The starting design was a 68-residue minibinder modelled against TilS, the tRNA lysidine synthetase from Bacillota (the sequence may cover just one domain). All structures and binding effects here were computed, and none was measured.

Target: MQVFPIKVGQTQIINHRKFSLLEDERSFTLTVENTPHEITLRTRRSGDKLLLSNGQHQKLSKRFINEKIPEYERDNYLILLFDNQIVWVEKIYNMSDYLKKGSKHYKIKLD

Starting design: MKKKKIFIVRRKLKSDTPNPEEVGEKLALKIADKLEKEFRRKGWKIHYTRITIDADNYKIKVEIEVEV

A model of the two together, with the target as the first chain:
Amino acid sequence: MQVFPIKVGQTQIINHRKFSLLEDERSFTLTVENTPHEITLRTRRSGDKLLLSNGQHQKLSKRFINEKIPEYERDNYLILLFDNQIVWVEKIYNMSDYLKKGSKHYKIKLD
Amino acid sequence: MKKKKIFIVRRKLKSDTPNPEEVGEKLALKIADKLEKEFRRKGWKIHYTRITIDADNYKIKVEIEVEV
């Protein structure tokens, strides 16, 4: 499992997949309260959990089951972390859907 | 035991390069392709290839992790 540090405004191509994270107040997919100090991109780890609106967490493994994603595909899903907090999982989770506040707006592009 | 190595190639584009995102991407992919072919010819296993394009600063980076 690899962990890739990310900088806002830079394009990454990782094993033929193009990823970028941009500040964008008009067309954004992610809103957070504070500018993160560390931004990383990786695939799943055992024990990964997703923050929900009521302050509770959902296991990422349960999210994959609920979304009917087969085991053999799960390691291909990209996970974005701000300061070691999962904020987005490709296709299945956006923290902004549950915690709708903040003044820092980002657009996630993934090809 | 098998040993992992990371190879990094950095390049600068001229500051007057038009479309530096596109030009940088093409150059980085060419470098990555050449290195991957050489590493496979040596029998090395490629774990990942990561390309970073910093168009605002006219820089690219190609990072390849291999098992030798």

The binder's second strand paired with a target strand, making backbone hydrogen bonds from Thr49, Ile51 and Ile53 to the target's Asn15, Ile13 and Thr11, respectively. Between those anchors, Tyr48, Arg50, Thr52 and Asp54 contributed side-chain contacts. From the binder's helix, Glu21 and Glu25 reached the target's Thr11, Ile13 and Lys18.

## Round 1: Along the pairing strand

The edits were H47Y, Y48F, R50K and I53V. His47 had grazed the target's Asn15, Tyr48 lay against its Gln2 and Phe4, Arg50 contacted its Phe4, Pro5, Gln12 and Ile14, and Ile53 held its Thr11. Against the starting design, predicted binding gave a large advantage to the original. The variant could not be placed reliably. Lysine cannot reproduce arginine's spread of hydrogen bonds, but any of the four edits could have been responsible.

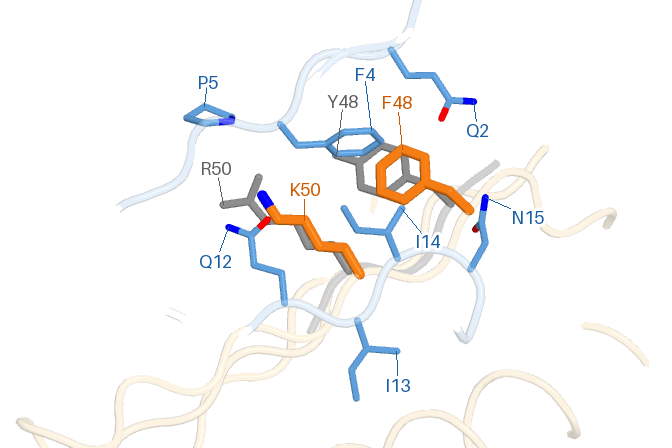
R50K and Y48F near the target's Gln2, Phe4 and Gln12, with old side chains gray, new ones orange and target residues blue. Here and below, any dashes link polar atoms that lie close in one sampled model; the text goes by what most predictions agree on, which may be fewer bonds.

## Round 2: Positions 21 and 49

E21Q and T49L changed Glu21, which hydrogen-bonded to the target's Thr11, and Thr49, which paired with its Asn15. Introducing them gave a decline in predicted binding. Leu49 kept the backbone bonds and reached the target's His16, but Gln21 only brushed Thr11. The binder's Leu29 and Glu36 gained contacts, while Arg50 lost the target's Ile14, Asp54 eased off Gln10, and Ile53 lost its backbone bond to Thr11. Loosened strand pairing may have outweighed the gains.

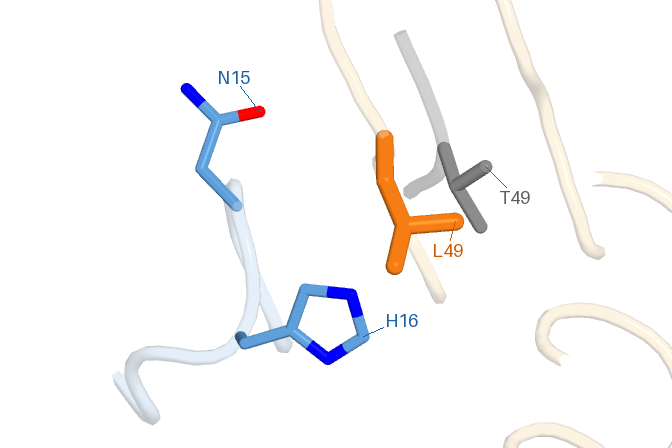
T49L beside the target's Asn15 and His16.

## Round 3: The helix glutamates

E21L and E25D replaced Glu21, the partner of the target's Thr11, and Glu25, which rested on its Ile13 and formed a salt bridge with Lys18. Here was the deal with this variant: it was predicted to bind much worse, with no dependable docking position. Leucine's side chain cannot hydrogen-bond, and aspartate may have been too short to reach Lys18.

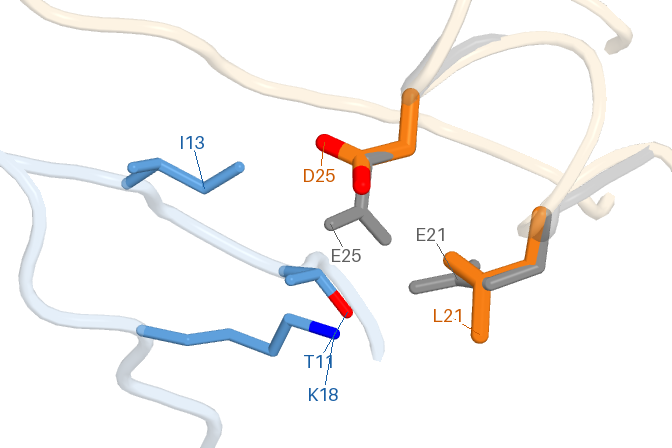
E25D and E21L laid onto the earlier design's pose, near the target's Thr11, Ile13 and Lys18.

## Round 4: Positions 25 and 53

E25R and I53M altered Glu25, the salt-bridge partner of the target's Lys18, and Ile53, which sat against its Thr11. This form was predicted to perform far worse than the best design so far, and its placement was uncertain. Arginine would bring positive charge toward Lys18, and methionine lacks isoleucine's strand-favoring branching, so either could have hurt.

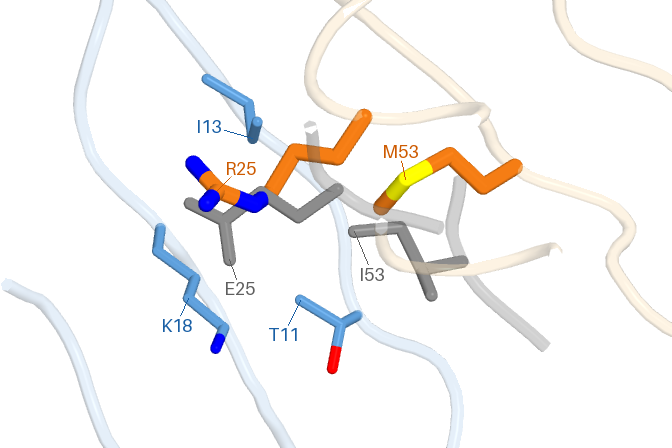
I53M and E25R with the target's Thr11, Ile13 and Lys18.

## Round 5: Four strand positions

Next came T49H, R50Q, T52L and I53P. Thr49 and Ile53 had paired with the target's backbone, while Arg50 and Thr52 hydrogen-bonded to its Gln12. After these edits, the binder likely bound far more loosely, as modelled. No convincing complex emerged. Proline was a natural suspect because it lacks a backbone NH and distorts strands, though it was not tested alone.

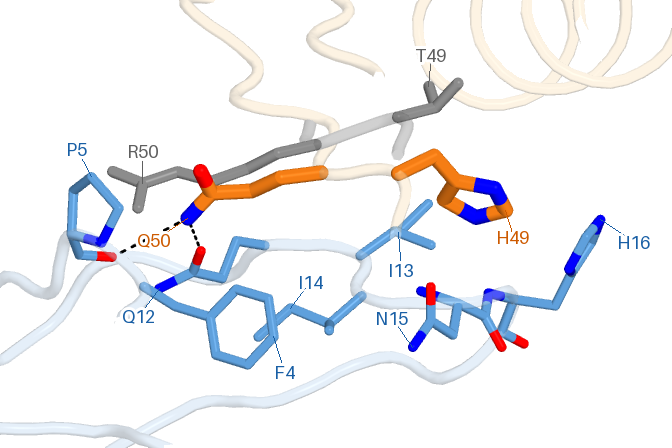
R50Q and T49H near the target's Phe4, Gln12 and Asn15.

## Round 6: The strand facing Phe4

Y48W, T49A, R50F and I53L changed Tyr48 and Arg50, both touching the target's Phe4, plus the anchors to its Asn15 and Thr11. In the model, they appeared to leave the binder much worse at binding, without a trustworthy pose. Trading threonine and isoleucine for helix-favoring alanine and leucine may have weakened the strand, but the individual effects could not be separated.

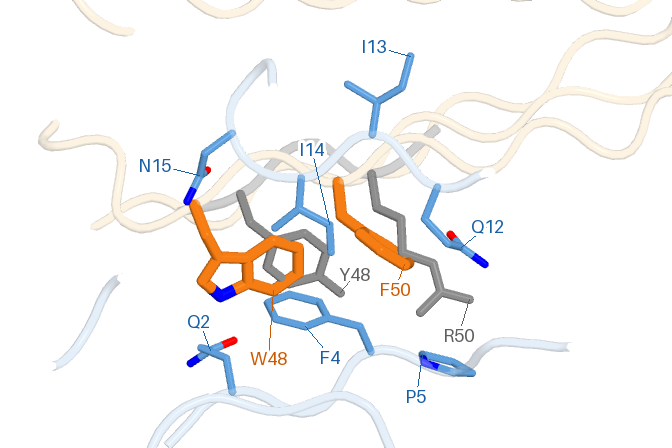
R50F and Y48W near the target's Gln2, Phe4 and Ile14.

## Round 7: The strand isoleucines

I51M and I53Y replaced residues that met the target's Ile13 and Thr11 through both backbone and side chain. Against the best design so far, the variant was at a large predicted disadvantage. Its position on the target was unresolved. Flexible methionine and bulky tyrosine perhaps fitted poorly where compact, branched side chains had been.

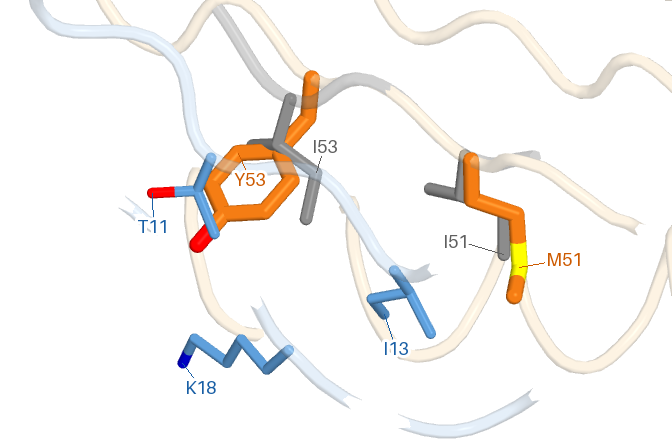
I51M and I53Y with the target's Thr11, Ile13 and Lys18.

## Round 8: Positions 50 and 53

R50E and I53F changed Arg50, which hydrogen-bonded to the target's Gln12 and Pro5 backbone, and Ile53, beside its Thr11. The pair brought a steep decline in computed binding and no credible arrangement. Glutamate cannot donate those hydrogen bonds and offers little to the target's greasy Phe4 and Ile14, while a ring at 53 may have added crowding.

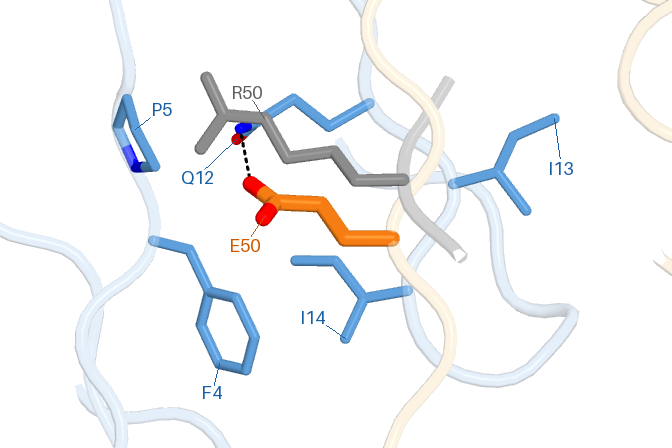
R50E facing the target's Phe4, Pro5, Gln12 and Ile14.

## Round 9: Position 50 and scattered sites

This round combined D16S, D33N, R50F and I64V. Only Arg50 had made steady contact, with the target's Phe4, Pro5, Gln12 and Ile14. The deal here was that the variant was predicted to bind better, so all four edits were carried forward.

Phe50 gave up arginine's hydrogen bonds but nestled against those same residues. Asn33 grazed the target's His16, while Ser16 and Val64 made no steady contact. The binder's Leu29 also gained the target's Ile13, and Glu36 hydrogen-bonded to His16. An aromatic ring plausibly suited the largely nonpolar patch, though no edit was isolated. R50F had also appeared in round 6, suggesting that its companions caused the trouble there.

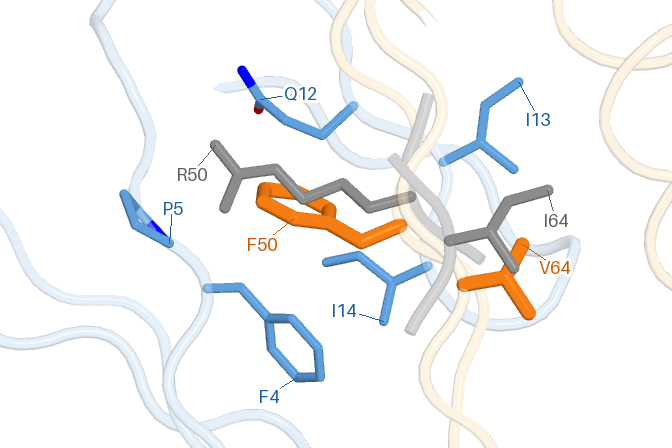
R50F and I64V, with the target's Phe4, Pro5, Gln12 and Ile14.

## Round 10: Positions 4 and 21

K4F changed a lysine with no steady target contact, and E21A removed the side chain hydrogen-bonded to the target's Thr11. This form performed far worse in the prediction than the best design so far. Neither new residue engaged the target. Losing that bond would fit rounds 2 and 3, although K4F could have affected the binder's fold.

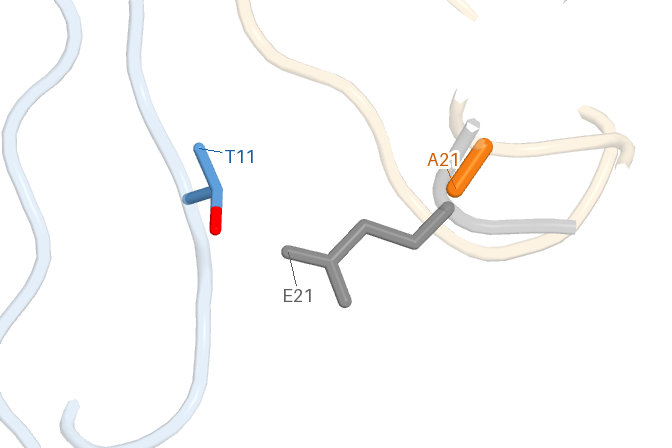
E21A opposite the target's Thr11.

## Round 11: Helix and strand together

The edits were E25M, E36F, I53V and D54E. Glu25 had contacted the target's Ile13 and Lys18, Glu36 its His16, Ile53 its Thr11 and Asp54, faintly, its Gln10. Afterward, the binder was expected to hold much more loosely and could not be docked with confidence. Methionine and phenylalanine cannot supply the helix's salt bridge and hydrogen bond, which may explain part of the drop.

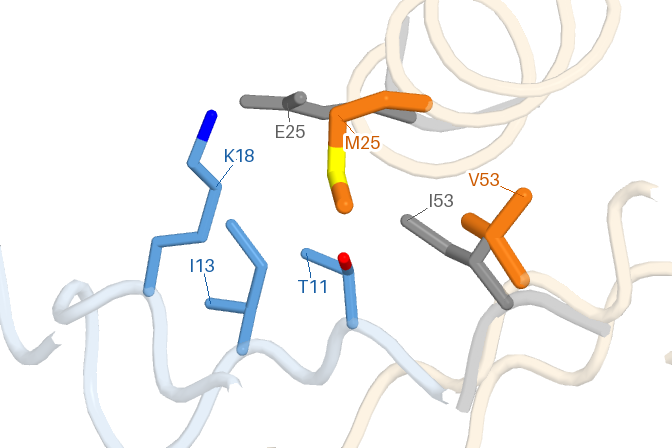
E25M and I53V near the target's Thr11, Ile13 and Lys18.

## Round 12: Positions 29 and 54

L29A and D54E changed Leu29, which leaned on the target's Ile13, and Asp54, which skimmed its Gln10. In the model, the pair appeared to leave the binder worse at binding. Glu54 still skimmed Gln10, but Ala29 lost Ile13, as did the binder's Glu25. Reduced hydrophobic cover over Ile13 seemed the likelier cause.

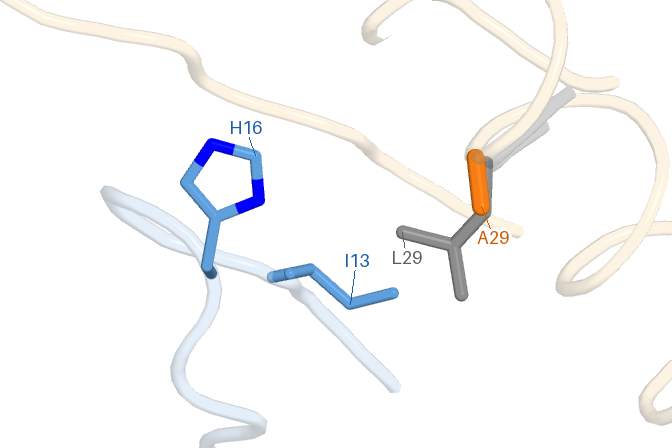
L29A near the target's Ile13 and His16.

## Round 13: The middle of the strand

F50M and I51L altered Phe50, on the target's Phe4 patch, and Ile51, paired with its Ile13. Head to head, predicted binding heavily favored the best design so far, and the variant found no reliable seat. Both replacements were hydrophobic, so shape, such as a flat ring or branching near the backbone, probably mattered too.

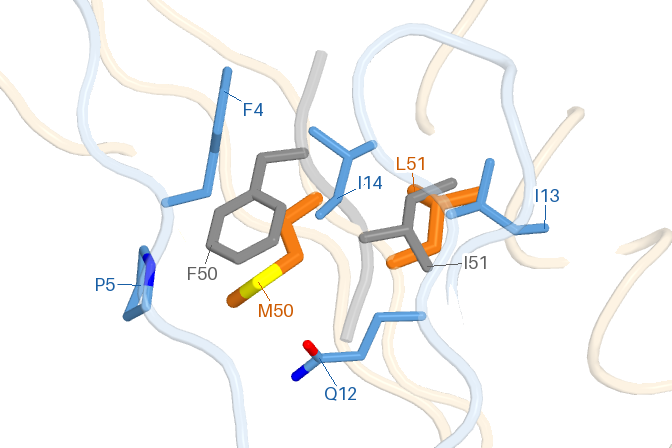
F50M and I51L with the target's Phe4, Ile13 and Ile14.

## Round 14: Hydroxyls at 50 and 51

F50Y and I51T added hydroxyls where Phe50 met the target's Phe4 patch and Ile51 met its Ile13. Introducing them produced a sharp fall in predicted binding, leaving the pose in doubt. Ring and branching both survived, so the cost may have come from burying a polar group at either site.

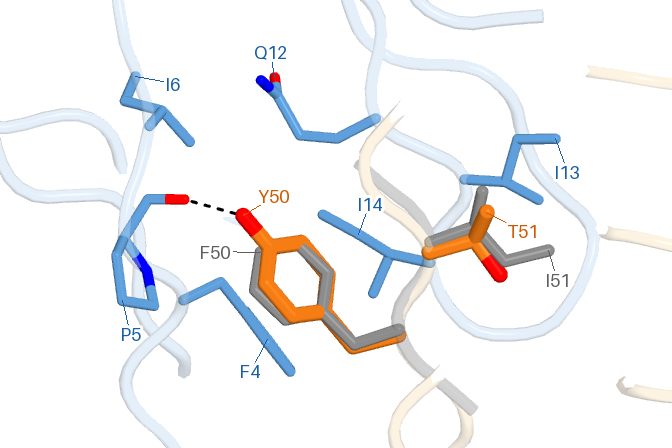
F50Y and I51T near the target's Phe4, Pro5, Ile13 and Ile14.

## Round 15: A loop and the third strand

S15P changed a loop serine with no steady target contact, and E65A replaced a glutamate that brushed the target's Gln2. As for this variant, it was predicted to bind better, and both edits were kept. Neither new residue touched the target consistently, so contacts did not explain the gain. Proline may have stiffened the loop.

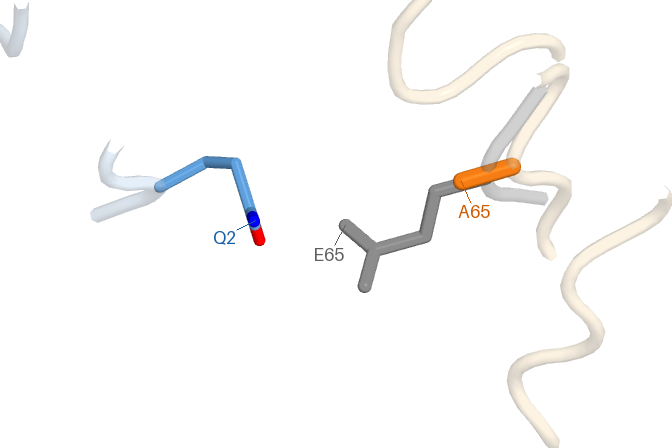
E65A near the target's Gln2.

## Round 16: The ring and its strand neighbor

F50I and I53Q replaced Phe50, against the target's Phe4, Pro5, Gln12 and Ile14, and Ile53, against its Thr11. This form was computed to perform far worse than the best design so far, with no well-defined complex. Isoleucine may have covered less than the ring, while glutamine removed a branched, nonpolar anchor.

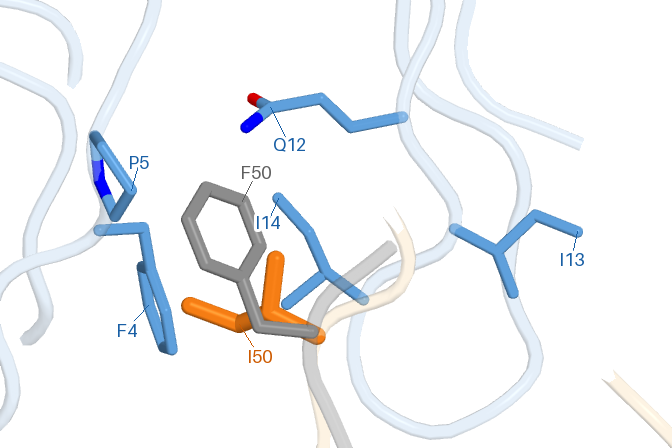
F50I facing the target's Phe4, Pro5, Gln12 and Ile14.

## What the target wants

The overall best was the round 15 design, carrying S15P, D16S, D33N, R50F, I64V and E65A. It was predicted to bind far better than the start, with a confidently modelled interface.

Final design: MKKKKIFIVRRKLKPSTPNPEEVGEKLALKIANKLEKEFRRKGWKIHYTFITIDADNYKIKVEVAVEV

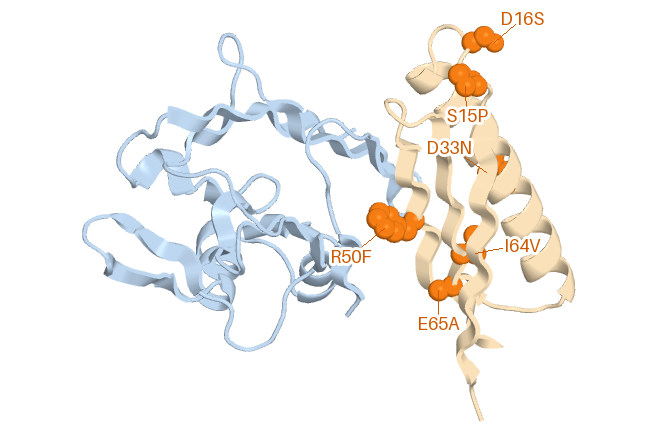
The final complex, with the target pale blue, the binder pale orange and side chains that differ from the start as orange spheres.

The predictions favored a binder strand paired with the target's Thr11, Ile13 and Asn15, anchored by branched Ile53, Ile51 and Thr49. They favored Phe50 on the target's Phe4, Pro5 and Ile14 patch, with Tyr48 beside it and Asp54 by the target's Gln10. On the helix, they favored hydrophobic Leu29 over the target's Ile13, and glutamates at 21, 25 and 36 for its Thr11, Lys18 and His16.

Edits always came in groups, so single-position preferences remained inferences. Still, every variant that replaced Glu21, Glu25, Ile51 or Ile53 was predicted to bind worse. The predictions argued against disturbing those positions, trimming Leu29, or exchanging Phe50 for a polar or nonaromatic side chain.